The binder covered a stretch of β-sheet on bacterial ribonuclease H, along with adjoining loops and the side of a helix. The gains, losses and unchanged outcomes described here are computational estimates, as are the structures, and none was measured.

Target sequence: MNSCVIFVDGASSGNPGKSGAGFLIVSQGKLVRKTSLCTGIKTNNQAEYLALIHALRSARRMGFDGVTVYSDSKLLVMQVKGIYRVKSENLKPLHREALGIIKKFSSFEIRHIGREKNKEADKLAKAGVKSCP

Starting binder: QKLSVREMLQIAFQLMEYVKENVDEDSPEYDYMMDAVGDIILYLVKKLKEEEEGKEGEDEDDDDDKKKNQ

Computed backbone of the complex, before any changes:
């Protein structure tokens, strides 16, 4: 099993507004990737989903088979776990895409982490907002 | 004989794997341990970044946002 831990965050300068995604991938004793990118004009929740999607795609590309994700978005965590229904039409395609990628991992877990603790991913997400045209 | 940040991070990652294999995922102990190990990993990643930046002779931290608290 080639496994990693991912910390994700999405940021938006309005709801909707310029948005960004940030994530860190850690495996064994190494920070193997950190990423910051502009995700366009999105709501806060869309930005959170896009951060997860980009992080999972990156982990797949790197050959990881198992992943544990920490997110400070309670809504994202609960919707991906299937505990909350996805009612928003804007979130349904993102939720479907996230689940499709998740199915390709041999092991997947997502957990909520307090916002105060997720500062490194937050910095990357905010840098992604600033990188928007 | 002290552990490096990299060695500590590897130990934290191994602890996480051990918890996932050996602690009942429905137990409150699982939640506590997985939250704690996540915190430890985040802290060690920050320390690892600081060590890499220090080796370059540049020690500017990435906390510029701390001054803009309004």
């Amino acid at each position: 099993m080639n496994s990693c831990v991912i910390f994700v965050d999405g940021a938006s300068s309005g709801n909707p507004g310029k948005s960004g995604a940030g994530f860190l991938i850690v495996s064994q004793g190494k920070l193997v990737r950190k990423t910051s990118l502009c995700t366009g004009i999105k709501t806060n929740n869309q930005a959170e989903y896009l951060a997860l999607i980009h992080a999972l795609r990156s982990a797949r590309r790197m050959g990881f088979d198992g992943v544990t994700v920490y997110s400070d978005s309670k809504l994202l965590v609960m919707q991906v776990k299937g505990i909350y229904r996805v009612k928003s039409e804007n979130l349904k395609p993102l939720h479907r895409e996230a689940l499709g990628i998740i199915k390709k991992f041999s092991s997947f877990e997502i957990r909520h982490i307090g916002r105060e603790k997720n500062k490194e991913a937050d910095k990357l997400a905010k840098a992604g907002v600033k990188s928007c045209p | 004989q002290k552990l490096s940040v990299r060695e500590m991070l590897q130990i934290a990652f191994q602890l996480m794997e051990y918890v996932k294999e050996n602690v009942d995922e429905d137990s409150p102990e699982y939640d506590y341990m997985m939250d704690a190990v996540g915190d430890i990993i985040l802290y060690l990643v920050k320390k690892l970044k600081e060590e890499e930046e220090g080796k370059e002779g540049e020690d500017e931290d990435d906390d510029d946002d701390k001054k803009k608290n309004q």

The binder's first two helices lay across a nonpolar patch formed by target V5, F7, V26 and L31, bordered by the charged target residues E109, R111, K117 and E120. Each round made one edit to the template, meaning the best design so far.

## Round 1: D64Q

D64Q likely favored complex formation, and it was carried into the template. This position lay in the binder's third helix, where neither aspartate nor glutamine made steady contact with the target. The edit removed a charge from a very acidic stretch, but the contacts did not explain the gain.

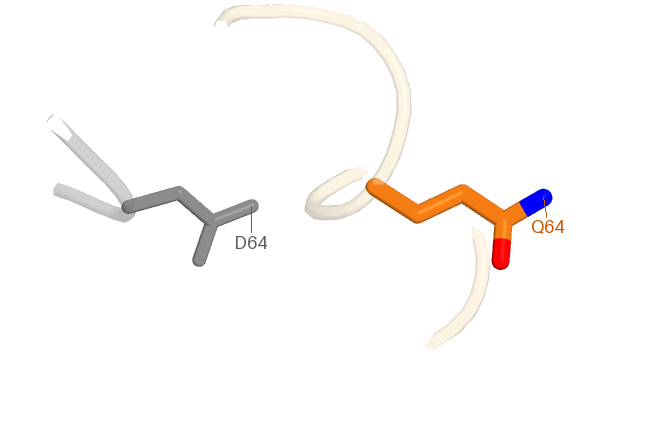
D64Q is overlaid on the new pose, old side chain gray and new orange, with no target residue (blue in the close-ups) near enough to draw. Dashes in these pictures mark polar contacts in a single prediction; a bond that most other predictions lack is treated as absent in the text.

## Round 2: F13Y

When F13Y was introduced into the template, predicted binding was greatly weakened. In the first helix, F13 had nestled against target C4, V5, S27 and Q28, whereas the tyrosine variant could not be placed on the target with confidence. Tyrosine adds only a hydroxyl, so this site may have lacked either room or a hydrogen-bond partner for it.

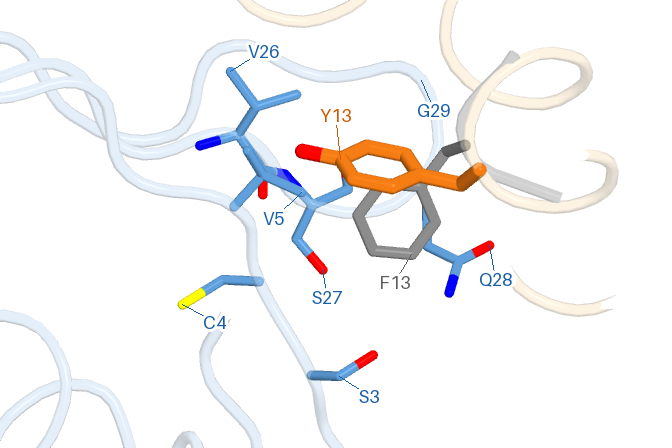
F13Y is laid onto the earlier pose beside target C4, V5, S27 and Q28.

## Round 3: D35W

The computed outcome of D35W for engagement of the target was a loss. D35, in the second helix, had formed a salt bridge with target R111. Tryptophan lay against target K117 instead, and binder Q10 lost its hold on target Q28 and G29. The new packing apparently could not repay the missing charge pair and the disturbance farther away.

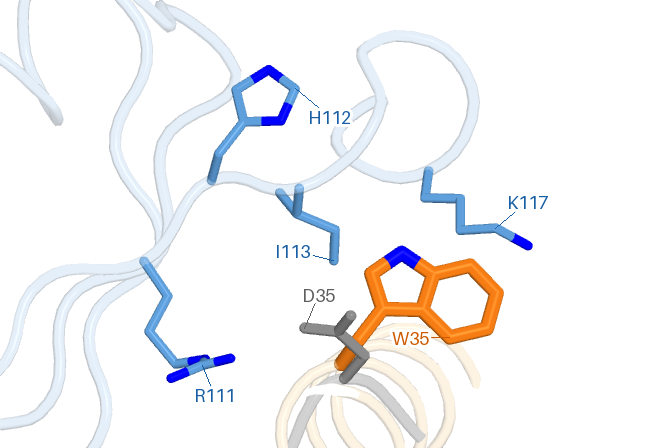
D35W is shown with target R111, H112, I113 and K117.

## Round 4: D31N

Relative to the template, D31N seemed to favor complex formation, and it was kept. Both versions of this second-helix residue made a backbone hydrogen bond with target R111, but the aspartate's salt bridge to that arginine became a neutral hydrogen bond. Since binder D35 already paired with R111, a second charge may have added little, and an amide is generally cheaper to strip of water.

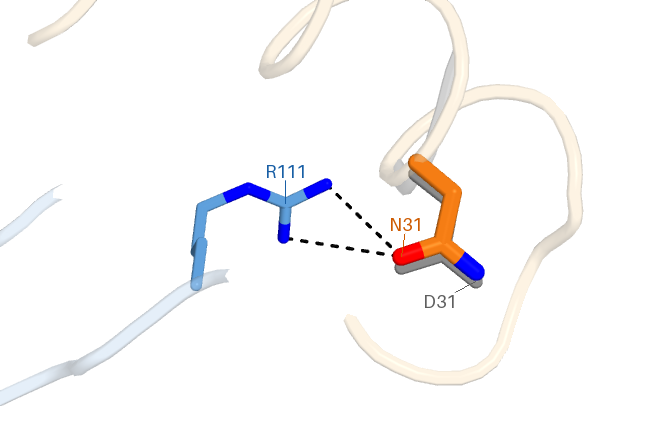
D31N is shown with target R111.

## Round 5: E60S

With E60S in the binder, the complex was expected to form about as readily, and the template stayed as it was. Neither glutamate nor serine at this third-helix position engaged the target steadily, so no interaction was traded.

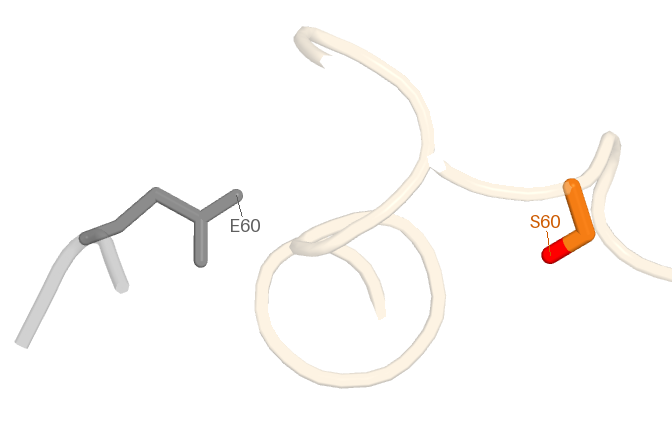
E60S is overlaid on the new pose, with no target residue close enough to draw.

## Round 6: K46D

K46D was predicted to be unfavorable for binding. K46, in the second helix, had rested against target E120, and aspartate put a negative charge next to that glutamate. Repulsion was the probable cause of the loss, which came despite new packing between binder L42 and target K117.

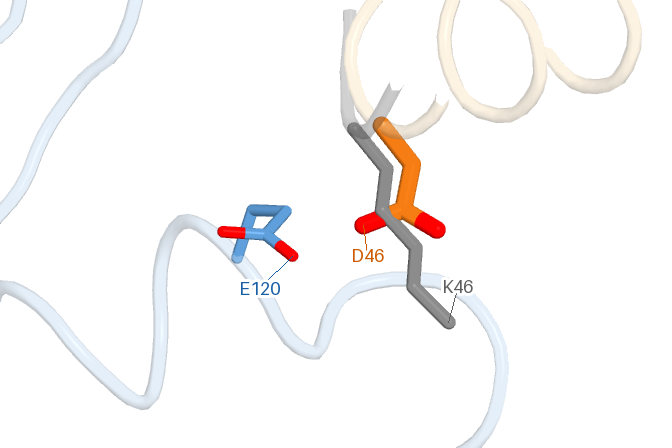
K46D is shown with target E120.

## Round 7: K20Y

K20Y likely disfavored complex formation, and strongly. From the first helix, K20 had hydrogen-bonded to target T68 and formed a salt bridge with target E109. With tyrosine, the binder had no reliable modelled placement. A rigid, neutral ring presumably could not stand in for a flexible, positively charged side chain reaching these polar partners.

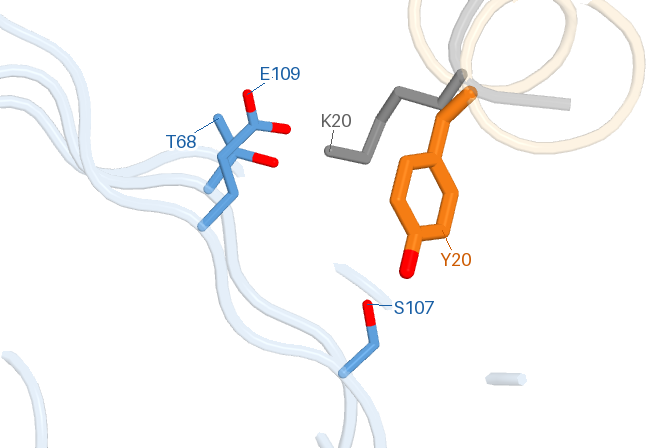
K20Y is laid onto the earlier pose beside target T68, S107 and E109.

## Round 8: Q70F

When Q70F was introduced, predicted binding was essentially unchanged, and the edit was not kept. This was the binder's last residue, in a loop with no lasting target contact before or after. The aromatic ring evidently found no surface to settle on.

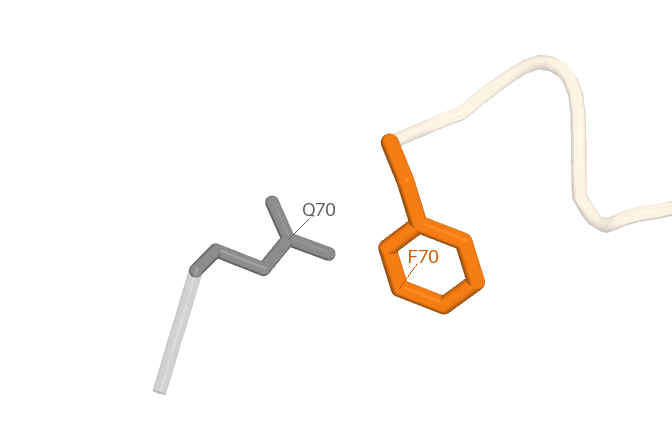
Q70F is overlaid on the new pose, with no target residue within drawing range.

## Round 9: D39A

For engagement of the target, D39A brought a large computed loss. D39, in the second helix, had both packed against target K117 and formed a salt bridge with it. Alanine only grazed target I113 and K117. Its methyl group offered neither reach nor charge, which suggested that the pairing with K117 was an important anchor.

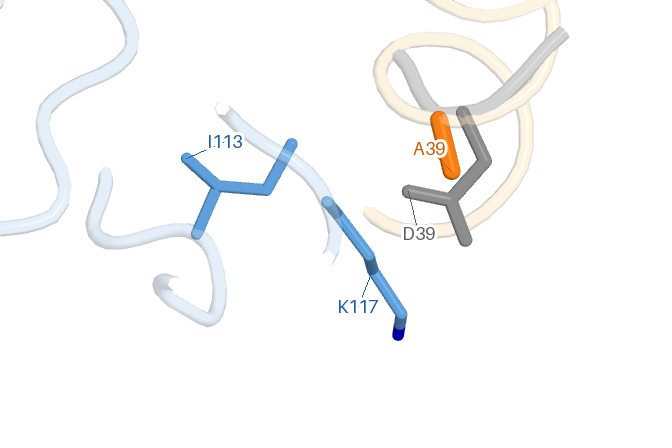
D39A is shown with target I113 and K117.

## Round 10: L9H

Compared with the template, L9H seemed to disfavor complex formation sharply. L9, in the first helix, had lain against target V26, G29 and K30. Histidine kept V26 and G29 and hydrogen-bonded to the G29 backbone, but lost K30. Elsewhere, binder L42 gained contact with target K117, while binder Q10 let go of target Q28 and G29.

The polar ring probably fitted this spot less well than leucine and unsettled its neighbor. A new hydrogen bond has to be weighed against what it displaces.

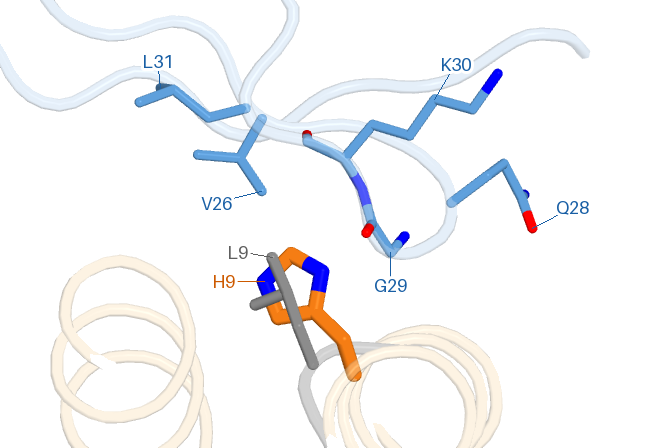
L9H is shown with target V26, Q28, G29, K30 and L31.

## Round 11: K68E

With K68E, the complex was predicted to form as readily as before, so the template was retained. The edit reversed a charge in the third helix, but neither side chain held a steady target contact, which may be why the reversal mattered so little.

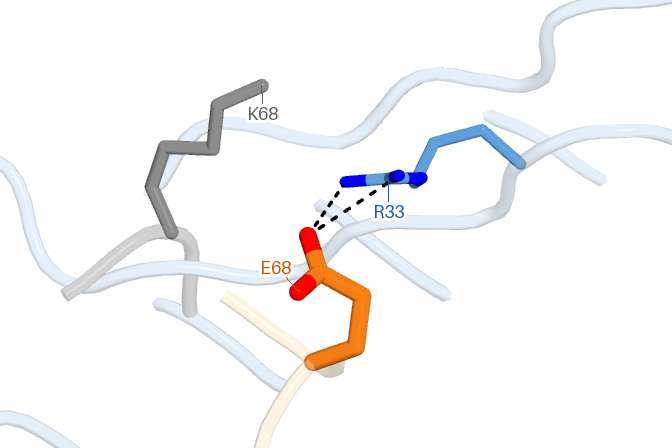
K68E is overlaid on the new pose, with target R33 nearby.

## Round 12: K49I

K49I was computed to be highly favorable for binding, and it joined the template. K49, in the second helix, had packed against target L31 and formed a salt bridge with target E120. Isoleucine gave up that bridge, kept L31 and added packing against target K34.

A branched hydrocarbon plausibly suited L31 and the nonpolar stem of K34 better than lysine did. It also removed a positive charge that, in the starting design, had sat close to the like charge of K34.

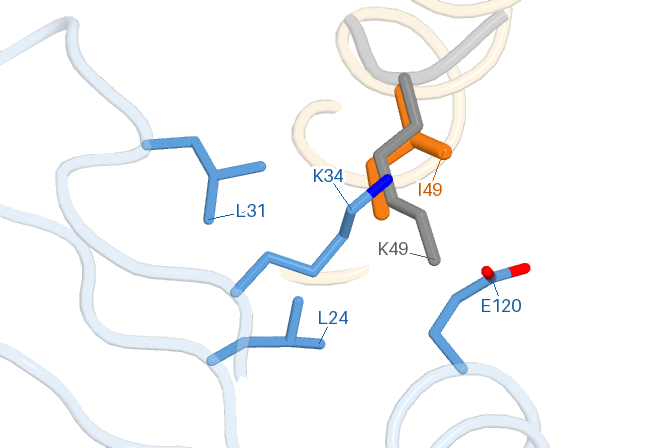
K49I is shown with target L24, L31, K34 and E120.

## Round 13: E60S

E60S, tried again on the updated template, likely left complex formation unaffected and was not adopted. As in round 5, this third-helix position had no persistent target partner with either side chain.

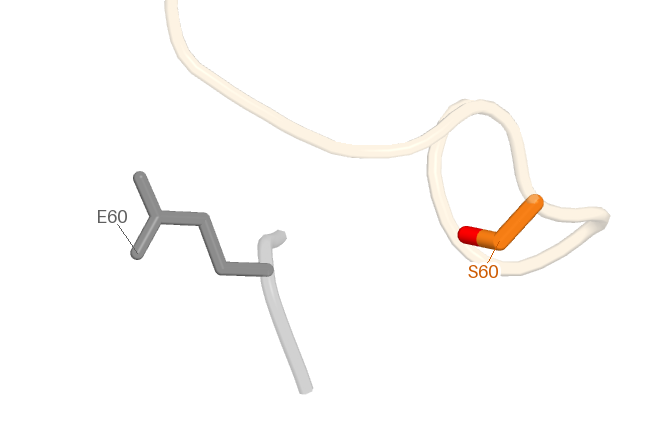
E60S is again overlaid on the new pose, with no target residue near enough to draw.

## Round 14: Y30F

When Y30F entered the template, modelled binding weakened. Y30, in the second helix, had packed against target E109 and hydrogen-bonded to it. Phenylalanine, lacking the hydroxyl, merely brushed target E109 and R111, and binder K20 also lost its salt bridge to E109. The hydroxyl may therefore have helped hold the glutamate where the lysine could reach it.

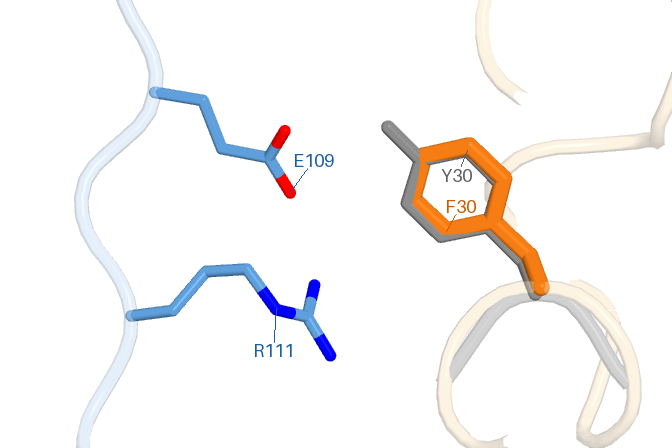
Y30F is shown with target E109 and R111.

## Round 15: I41D

The predicted outcome of I41D for target engagement was a large loss. I41, in the second helix, had sat against target F7 and V26, and aspartate kept only F7. The binder's other contacts shifted too: L9 lost target K30, F13 traded target C4 for S3, and L42 gained target K117. Pressing a carboxylate onto a nonpolar patch, with no compensating charge, was probably costly.

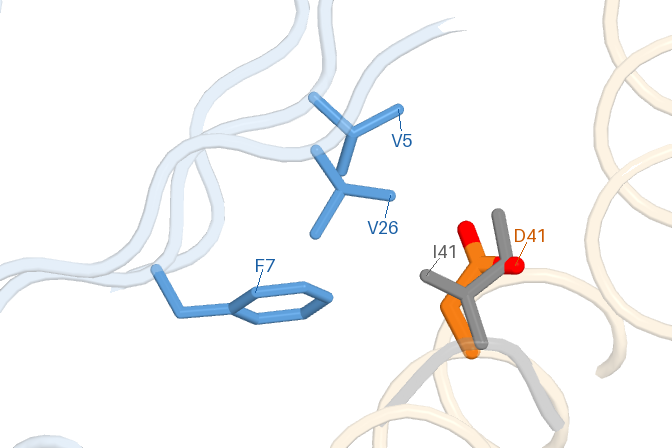
I41D is shown with target V5, F7 and V26.

## Round 16: E17S

Relative to the template, E17S seemed to leave complex formation unaffected, and it was not carried forward. E17, in the first helix, had hydrogen-bonded to target S3, while the shorter serine found no steady partner. Binder F13 gained packing with S3, and binder M16 with target Y70. Either the hydrogen bond was worth little or the new packing offset it.

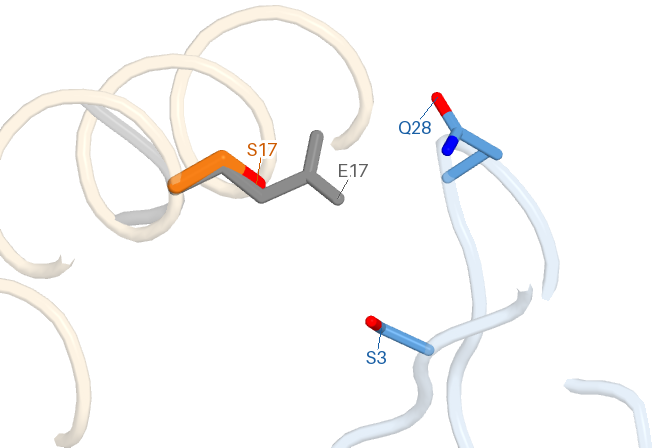
E17S is shown with target S3 and Q28.

## What the predictions favored

The best design overall carried D31N, K49I and D64Q, and its predicted binding was far better than that of the starting binder.

Final binder: QKLSVREMLQIAFQLMEYVKENVDEDSPEYNYMMDAVGDIILYLVKKLIEEEEGKEGEDEDDDQDKKKNQ

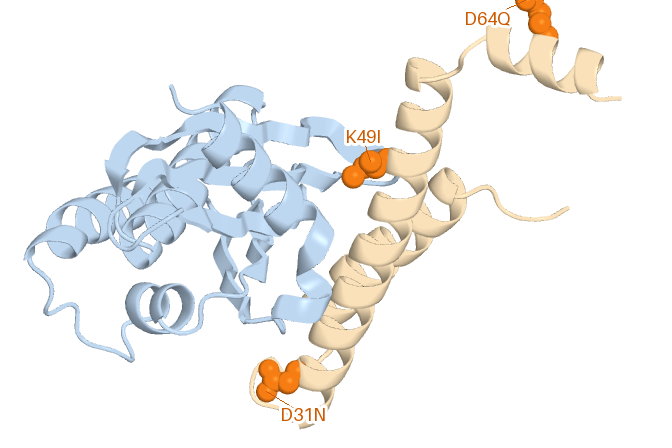
The final complex is shown with the target pale blue, the binder pale orange and the side chains that differ from the start as orange spheres.

Over the target's nonpolar patch and neighboring loop, the predictions favored hydrophobic binder residues: L9 by target V26, F13 by target V5, I41 on target F7 and V26, and I49 against target L31 and K34. Binder M16, M34, L42 and V45 added packing but were never varied.

Around the rim, the predictions favored matched polar partners. Target E109 was best served by binder K20 and the hydroxyl of Y30, target R111 by acidic D35 and neutral N31, and target K117 by acidic D39. Target E120 preferred lysine to aspartate at binder position 46. Salt bridges had to be judged individually, since those from binder positions 31 and 49 were given up with a predicted gain.

The changes to avoid, by these estimates, were added polarity at binder positions 9, 13 and 41, a negative charge facing target E120, and removal of the charges at binder positions 20, 35 and 39 or the hydroxyl at 30. Binder positions 17, 60, 68 and 70 tolerated the edits tried, while the predicted benefit of glutamine at 64 remained unexplained.